Side-chain replacements in an antibody against a Lysobacter lysozyme inhibitor

The target is the G-type lysozyme inhibitor from Lysobacter: MPRFLRWLALGLALAGAAATAEDRKTVQAVQFAKGASASSVSGRVHGYDTASYTLGAKAGQTMEVRLTGSANAYFNVIAPGQDFAMEDAIERTEWSGELPADGSYRIEVFQPRAQARRGETAQYTIHFRID

The starting antibody Fv, numbered sequentially along each chain: VH: EVQLVESGGGLVQPGGSLRLSCAASGFTLSDYEMHWVRQAPGKGLEWVASIDASADVTSYADSVKGRFTISADTSKNTAYLQMNSLRAEDTAVYYCAREGLPTEEEPNANYFDYWGQGTLVTVSS VL: DIQMTQSPSSLSASVGDRVTITCRASQSTNSKLAWYQQKPGKAPKLLIYSFSKLHSGVPSRFSGSRSGTDFTLTISSLQPEDFATYYCQQAKGTIFTFGQGTKVEIK

Folding the sequences together gives this model.
Amino acid sequence: MPRFLRWLALGLALAGAAATAEDRKTVQAVQFAKGASASSVSGRVHGYDTASYTLGAKAGQTMEVRLTGSANAYFNVIAPGQDFAMEDAIERTEWSGELPADGSYRIEVFQPRAQARRGETAQYTIHFRID
Amino acid sequence: EVQLVESGGGLVQPGGSLRLSCAASGFTLSDYEMHWVRQAPGKGLEWVASIDASADVTSYADSVKGRFTISADTSKNTAYLQMNSLRAEDTAVYYCAREGLPTEEEPNANYFDYWGQGTLVTVSS
Amino acid sequence: DIQMTQSPSSLSASVGDRVTITCRASQSTNSKLAWYQQKPGKAPKLLIYSFSKLHSGVPSRFSGSRSGTDFTLTISSLQPEDFATYYCQQAKGTIFTFGQGTKVEIK
Repeated sequence: MPRFLRWLALGLALAGAAATAEDRKTVQAVQFAKGASASSVSGRVHGYDTASYTLGAKAGQTMEVRLTGSANAYFNVIAPGQDFAMEDAIERTEWSGELPADGSYRIEVFQPRAQARRGETAQYTIHFRID
Repeated sequence: EVQLVESGGGLVQPGGSLRLSCAASGFTLSDYEMHWVRQAPGKGLEWVASIDASADVTSYADSVKGRFTISADTSKNTAYLQMNSLRAEDTAVYYCAREGLPTEEEPNANYFDYWGQGTLVTVSS
Repeated sequence: DIQMTQSPSSLSASVGDRVTITCRASQSTNSKLAWYQQKPGKAPKLLIYSFSKLHSGVPSRFSGSRSGTDFTLTISSLQPEDFATYYCQQAKGTIFTFGQGTKVEIK
């Protein structure tokens, strides 16, 4: 092989090996259009990745969350100031509940451990409503 | 009736090898994720390894990576644990365990619904 | 890694007493927790899965609950056959973790 091609191959291998070891965790804020109480977002999770969505809300409002488009996508709902899901909102595809606190709620989308360890990708649409 | 029967335990010197077997009956082994869990004398439970035979996916605890290999022979409905380079700290009763199946409400089962009676491995000079 | 800390490590109680065992996770997993009973010389048996659901055949005196990262197993009226060691267990990713165990002795 030419010395030029060997040099380029070595450089590419070193760069690639350093970058790709961890699960992705994405977070995006959900904004409702003025006057709207609902929104939808398309997304995907691969392997052990998670995709989180944040929504501001007030205590006493009702939130509805629903996943469509994948049999393998699930979500958790985490109340403001917590790092674990509400008891009735663990590993759901559909959830509705009265909100206990003011602040930013996090809806964390993931796929179950069996699908994650096989390296599958779940493509979904997540639907939010706050009344 | 679901049963899991472990065998292959015994006395072995450090650096030696053993192969444990887990014969399953009452269910099809490849429909479930199978696990090995060990318990040192007077100590608690420690997860060791898992296999999803249908997907050919295995996982290991850090304490055994590179030394232990979990496998399955679906034609014999049997899981195995090949243990190499054994150390004194590997002395334990080794249990075979079956993970529960996911449901819509429980997409991650994450629990062991049936266990074998265990087989003792003693690593001693 | 998830560490599961059980308390107490042992207890003694009389038949009929209410017994509470606590398991604390070192970090949130949102993974559902299971409880096992193990009698001397025997394999563990599943008691509770998904924090509070009783496995088939488990007496109703056993119950489970969650508050944050604290998980509780309760035996409402202790019976002589409940002498055993109890373990909690969670999973995260590919890793399964047990608590250190709680030994329950009958006075």

All structures and binding effects described here come from computation, not measurement.

The first round makes the replacement heavy-chain Glu33→Arg, and the model output is severely impaired binding. In the parent, the best design so far, this CDR-H1 glutamate forms salt bridges with target Arg113 and Arg117. The variant has no reliable bound structure, probably because it sets a positive charge against these arginines.

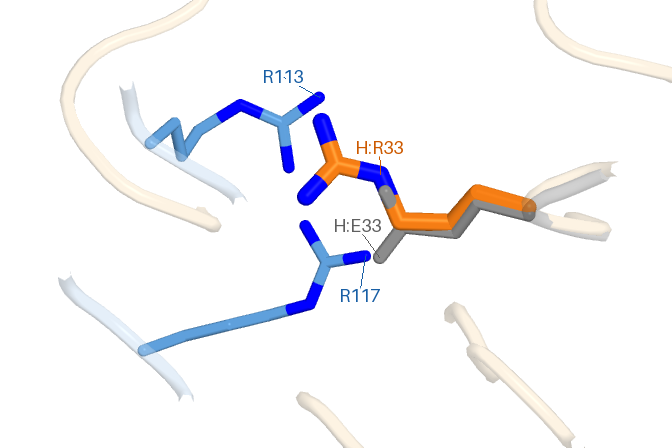
Heavy-chain Glu33→Arg, laid onto the parent's pose near target Arg113 and Arg117, with the old side chain gray, the new one orange and target residues blue. In every panel, a dashed line is a polar contact in that particular model; the discussion ignores those that don't recur across predictions.

In our computational screen, heavy-chain Gly100→Ala + light-chain Thr94→Ser is predicted to leave binding about unchanged. Neither residue at CDR-H3 position 100 makes steady contact with the target. In CDR-L3, threonine rests against target Tyr48, whereas serine, a methyl group smaller, only grazes Tyr48 and Arg113. The parent stays.

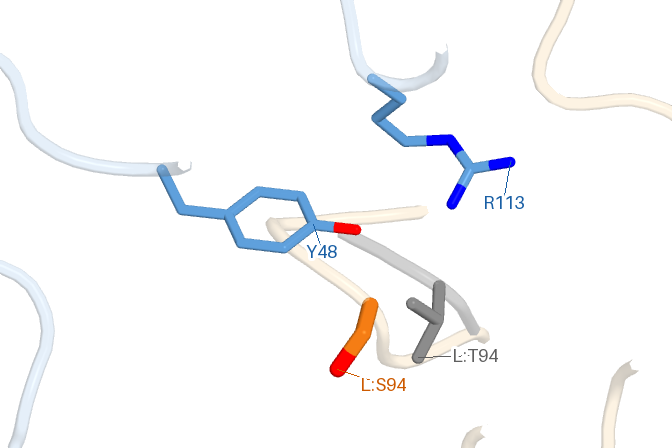
Light-chain Thr94→Ser with target Tyr48 and Arg113.

Applied to this binder, heavy-chain Glu104→His + Asn110→Trp, both in CDR-H3, is predicted to be detrimental. Position 104 loses a faint contact with target Tyr74, and position 110 trades a hydrogen bond to target Arg113 for contact through a bulky ring. The light chain also loses packing against target Phe84, Ala85 and Ile90, suggesting a wider disturbance. Neither replacement is kept.

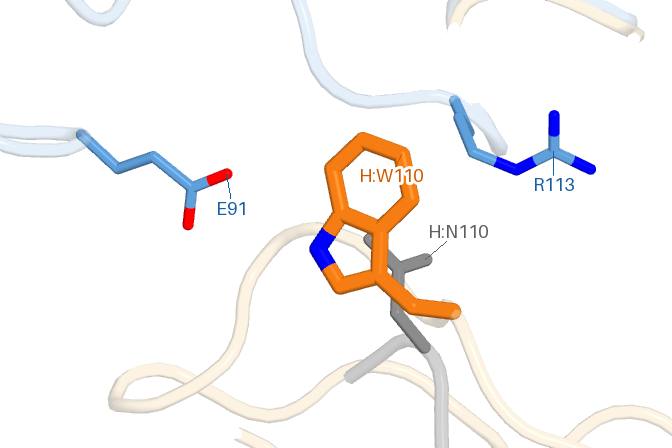
Heavy-chain Asn110→Trp with target Glu91 and Arg113.

After heavy-chain Glu104→Pro + light-chain Lys32→Tyr, the binder is expected to hold the target more loosely than the parent does. Proline brushes target Tyr74 much as glutamate did. In CDR-L1, tyrosine lies against target Glu91 but cannot reproduce the lysine's salt bridge. This is the clearest contact change, though the pair does not isolate its cost. The parent stays.

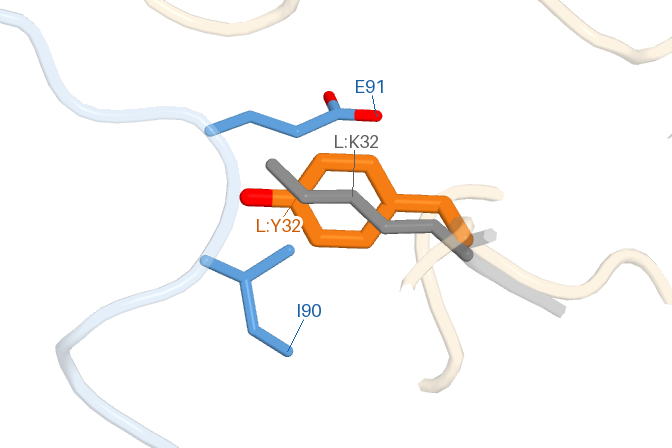
Light-chain Lys32→Tyr with target Ile90 and Glu91.

For heavy-chain Pro107→Tyr, the model reports greatly impaired binding. The CDR-H3 proline nestles against target Tyr74, Glu91 and Pro112, and with tyrosine the complex cannot be placed with confidence. The site may need a compact side chain, the backbone restraint of proline, or both. Proline is retained.

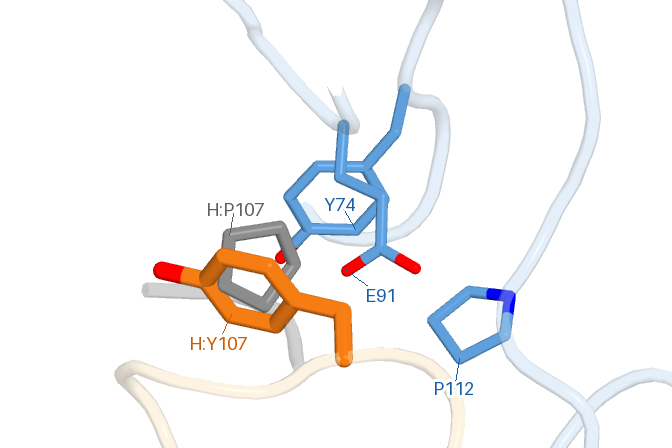
Heavy-chain Pro107→Tyr with target Tyr74, Glu91 and Pro112.

The screen predicts that light-chain Gly93→Ala leaves binding essentially unchanged. The CDR-L3 glycine only skims target Tyr48 and Arg113, while alanine meets Tyr48 and hydrogen-bonds to Arg113 through its backbone. Light-chain Asn30, however, loses its contacts with target Asn76 and Phe84 and its hydrogen bond to Ala85. Gains and losses may cancel, and the parent stays.

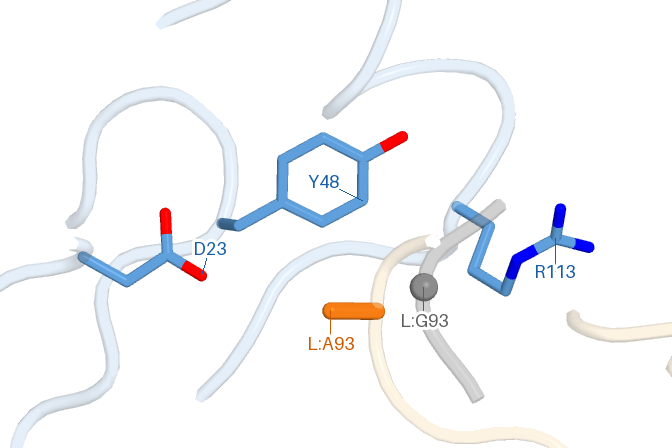
Light-chain Gly93→Ala with target Asp23, Tyr48 and Arg113.

Applied together, heavy-chain Asn108→Tyr + light-chain Lys32→Ile is predicted to be highly detrimental, and no dependable bound structure emerges. In the parent, the CDR-H3 asparagine fits against target Glu91 and Pro112 and hydrogen-bonds to Glu91 and the Arg113 backbone, while the lysine pairs with Glu91. A large ring and a hydrocarbon side chain plausibly disrupt this polar network, although their separate effects are unknown. Both are discarded.

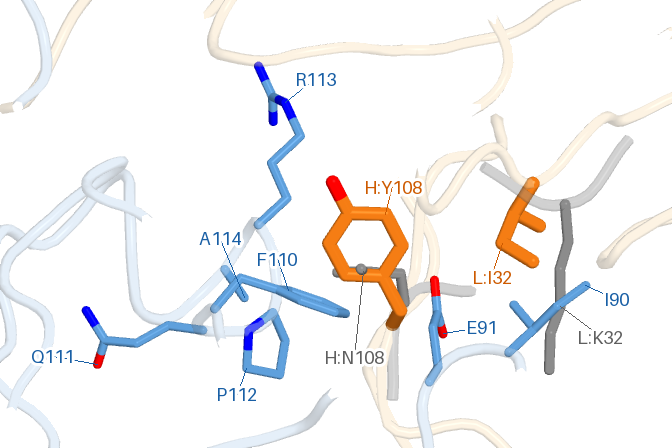
Heavy-chain Asn108→Tyr + light-chain Lys32→Ile with target Ile90, Glu91 and Phe110 through Ala114.

After heavy-chain Glu99→Arg + light-chain Thr94→Pro, the modelled hold on the target is looser than the parent's. Proline keeps the contact with target Tyr48 and adds a backbone hydrogen bond to Arg113. At CDR-H3 position 99, however, a salt bridge with target Arg113 becomes a close approach of like charges, and heavy-chain Asn110 loses its hydrogen bond to that arginine. Repulsion is a likely contributor, and the parent stays.

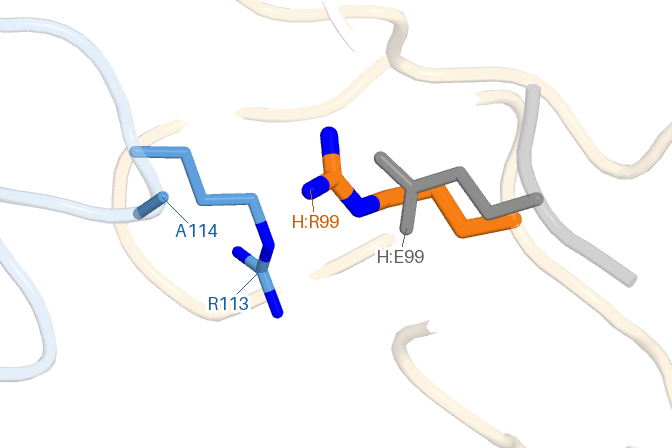
Heavy-chain Glu99→Arg with target Arg113 and Ala114.

The model output for heavy-chain Asp52→Thr + Glu99→Gln is practically unaltered binding. In CDR-H2, threonine still touches target Arg117 but gives up the aspartate's salt bridges to Arg117 and Arg118. Glutamine likewise gives up the bridge to target Arg113. The contacts do not explain why this costs so little, but neutral residues here appear easier to accommodate than a reversed charge. The parent is unchanged.

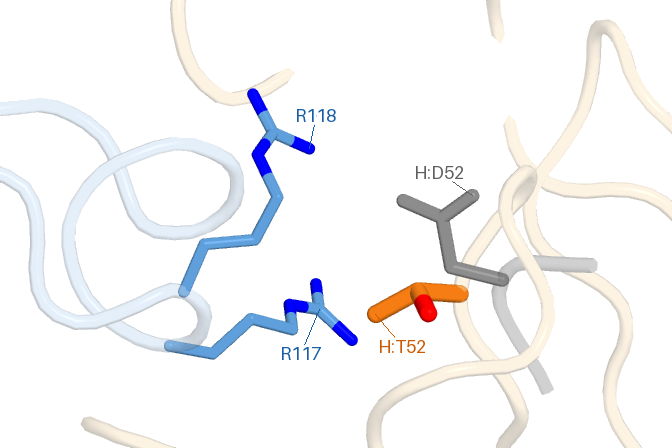
Heavy-chain Asp52→Thr with target Arg117 and Arg118.

In the screen, heavy-chain Asp52→Glu + Asn110→Asp is predicted to strengthen binding. The longer glutamate preserves the salt bridges to target Arg117 and Arg118. Aspartate turns the hydrogen bond with target Arg113 into a salt bridge, though it also sits near the like charge of target Glu91. Better charge pairing with the arginines is a reasonable explanation, and both replacements enter the new parent.

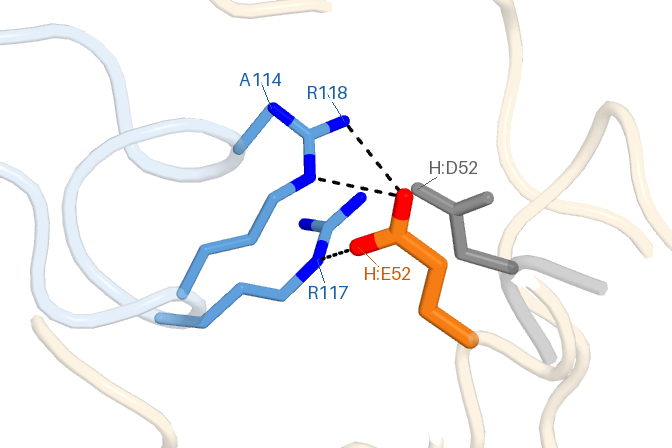
Heavy-chain Asp52→Glu with target Ala114, Arg117 and Arg118.

Applied to this new parent, heavy-chain Val57→Tyr + light-chain Lys32→Thr is predicted to be detrimental. In CDR-H2, tyrosine lies against target Arg117 as valine did. The short threonine hardly reaches target Glu91, losing the lysine's salt bridge and its packing against Ile90 and Glu91. Either replacement could be responsible, and neither is kept.

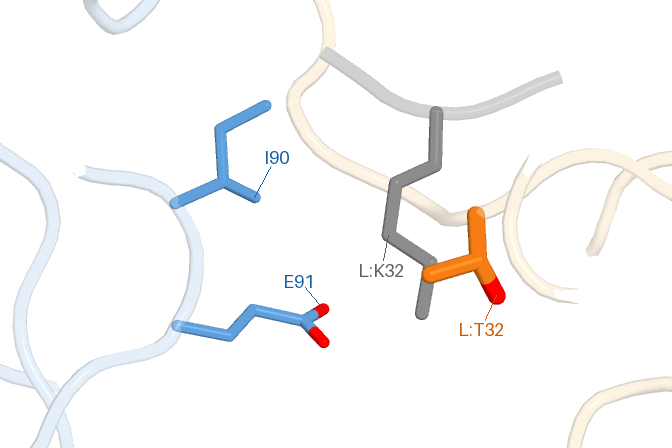
Light-chain Lys32→Thr with target Ile90 and Glu91.

After heavy-chain Glu104→Pro + light-chain Gly93→Lys, the binder is expected to grip the target more tightly than the parent does. Proline adds only a glancing contact with target Tyr74. Where glycine offered a backbone hydrogen bond to target Arg113, lysine extends along Tyr48 and forms a salt bridge with Asp23, which alanine could not do. That bridge is an attractive explanation, but proline may help by stiffening CDR-H3. Both are carried forward.

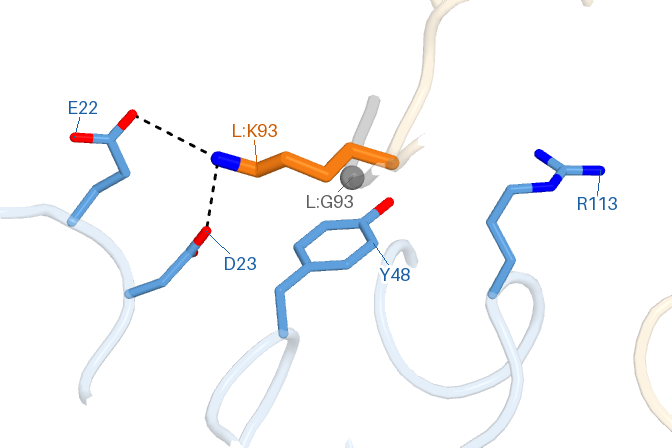
Light-chain Gly93→Lys with target Glu22, Asp23, Tyr48 and Arg113.

For heavy-chain Asp110→Asn + light-chain Ala91→Ser, the model indicates impaired binding. The salt bridge from position 110 to target Arg113 reverts to a hydrogen bond, while CDR-L3 position 91 remains at the fringe of that arginine. Together with the earlier gain, this supports an acid at 110, though neither round changes it alone. The parent stays.

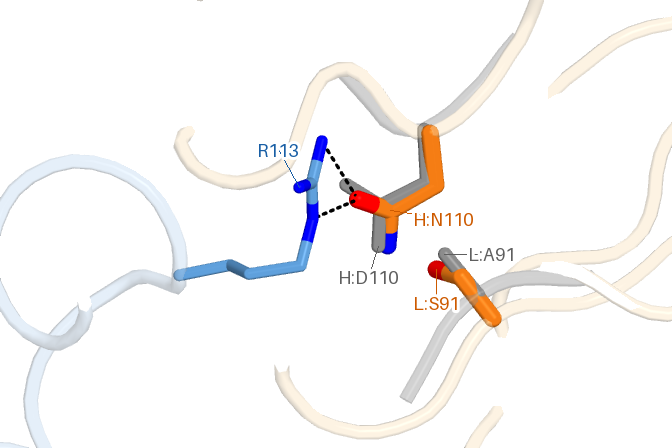
Heavy-chain Asp110→Asn + light-chain Ala91→Ser with target Arg113.

Our screen predicts that light-chain Lys32→Asn leaves binding about unchanged. Asparagine loses the salt bridge and scarcely contacts target Glu91. The bridge therefore seems dispensable in this parent, so the earlier losses with tyrosine, isoleucine and threonine may reflect those particular side chains or their accompanying replacements. Lysine is retained.

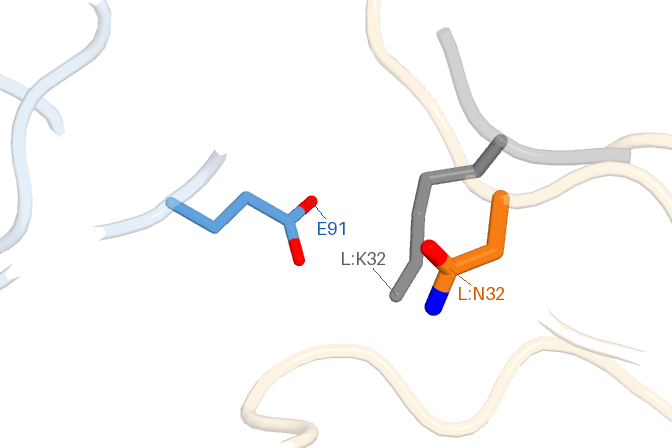
Light-chain Lys32→Asn with target Glu91.

Applied alone, light-chain Lys92→Tyr is predicted to be beneficial. The CDR-L3 lysine has no steady target contact, and tyrosine merely brushes target Lys25. Elsewhere, light-chain Ser31 gains a hydrogen bond to the target Ala85 backbone, and light-chain Lys32 meets target Ile90. The benefit may be indirect, arising from better seating of CDR-L1 or removal of a positive charge near target Lys25. This variant becomes the parent.

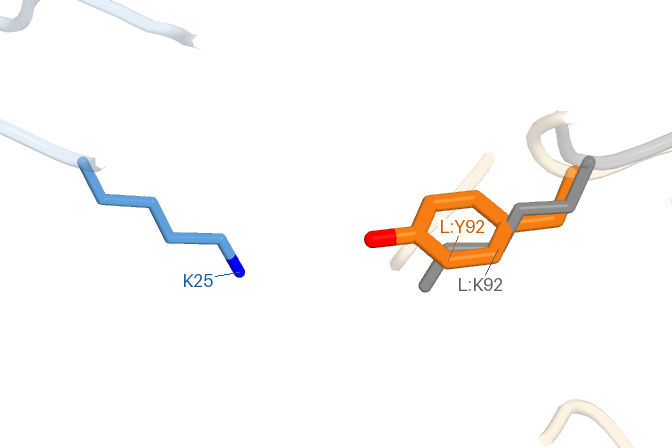
Light-chain Lys92→Tyr with target Lys25.

After heavy-chain Glu106→Leu, the binder is predicted to hold on about as tightly as the parent does. The CDR-H3 glutamate lies near the like charge of target Glu91, which leucine only grazes. The light chain gains contact with target Phe84 but loses hydrogen bonds to Asp83 and Arg113. Relieving the apparent repulsion brings no clear net benefit, and the parent stays.

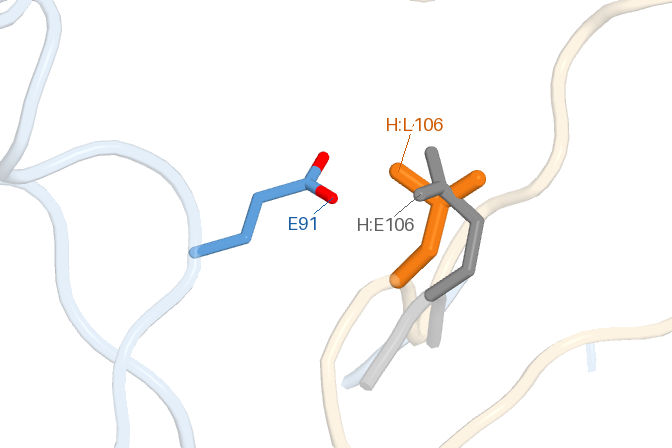
Heavy-chain Glu106→Leu with target Glu91.

The model output for light-chain Phe51→Ile + Tyr92→Phe is improved binding. In CDR-L2, isoleucine rests against target Glu87 as phenylalanine did, and position 92 loses its faint contact with target Lys25. Light-chain Ser31 and the framework residues Arg66 and Phe71 now close around target Phe84, while light-chain Ser28 loses a hydrogen bond to target Asp83. Better enclosure of the Phe84 ring may account for the gain, which cannot be assigned to either replacement. Both are kept.

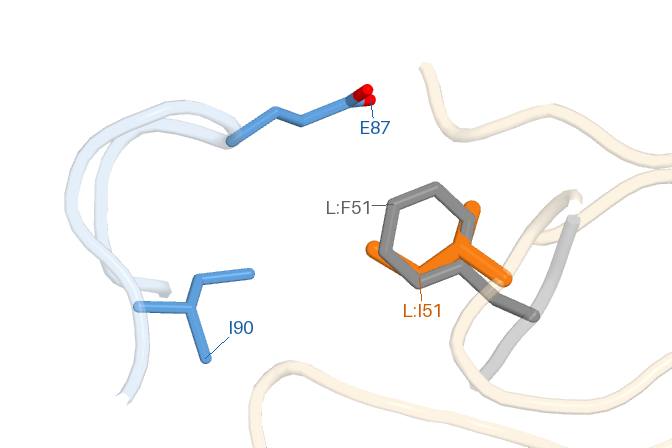
Light-chain Phe51→Ile with target Glu87 and Ile90.

This design is the best overall, with a confidently modelled interface and far stronger predicted binding than the starting antibody. It carries heavy-chain Asp52→Glu + Glu104→Pro + Asn110→Asp and light-chain Phe51→Ile + Lys92→Phe + Gly93→Lys.

Its sequence is: VH: EVQLVESGGGLVQPGGSLRLSCAASGFTLSDYEMHWVRQAPGKGLEWVASIEASADVTSYADSVKGRFTISADTSKNTAYLQMNSLRAEDTAVYYCAREGLPTPEEPNADYFDYWGQGTLVTVSS VL: DIQMTQSPSSLSASVGDRVTITCRASQSTNSKLAWYQQKPGKAPKLLIYSISKLHSGVPSRFSGSRSGTDFTLTISSLQPEDFATYYCQQAFKTIFTFGQGTKVEIK

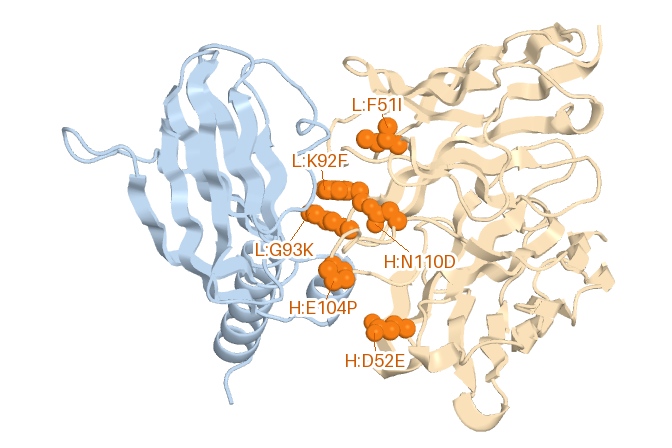
The whole final complex, with the target pale blue, the binder pale orange and side chains that differ from the start shown as orange spheres.

For this target, the predictions favor an acidic heavy-chain surface facing the helical arginines Arg113, Arg117 and Arg118, supplied by Glu33, Glu52, Glu99 and Asp110. Neutral residues at 52 and 99 are tolerated together, but arginine at 33, and probably at 99, should be avoided. Against target Tyr74, Glu91 and Pro112, they favor compact heavy-chain Pro107 and hydrogen-bonding Asn108, with Pro104 nearby. Variants with large aromatic residues at heavy-chain 107, 108 or 110 all fare worse, although only 107 is tested alone.

On the light chain, the predictions favor Lys93 reaching target Asp23 and Tyr48, an aromatic residue in place of lysine at 92, and Ile51 in combination with Phe92. Position 32 accepts lysine or asparagine opposite target Glu91. The favored design also presses CDR-L1 and the adjacent framework against the target loop from Asp83 to Ala85, hydrogen-bonding to its backbone and surrounding the ring of Phe84.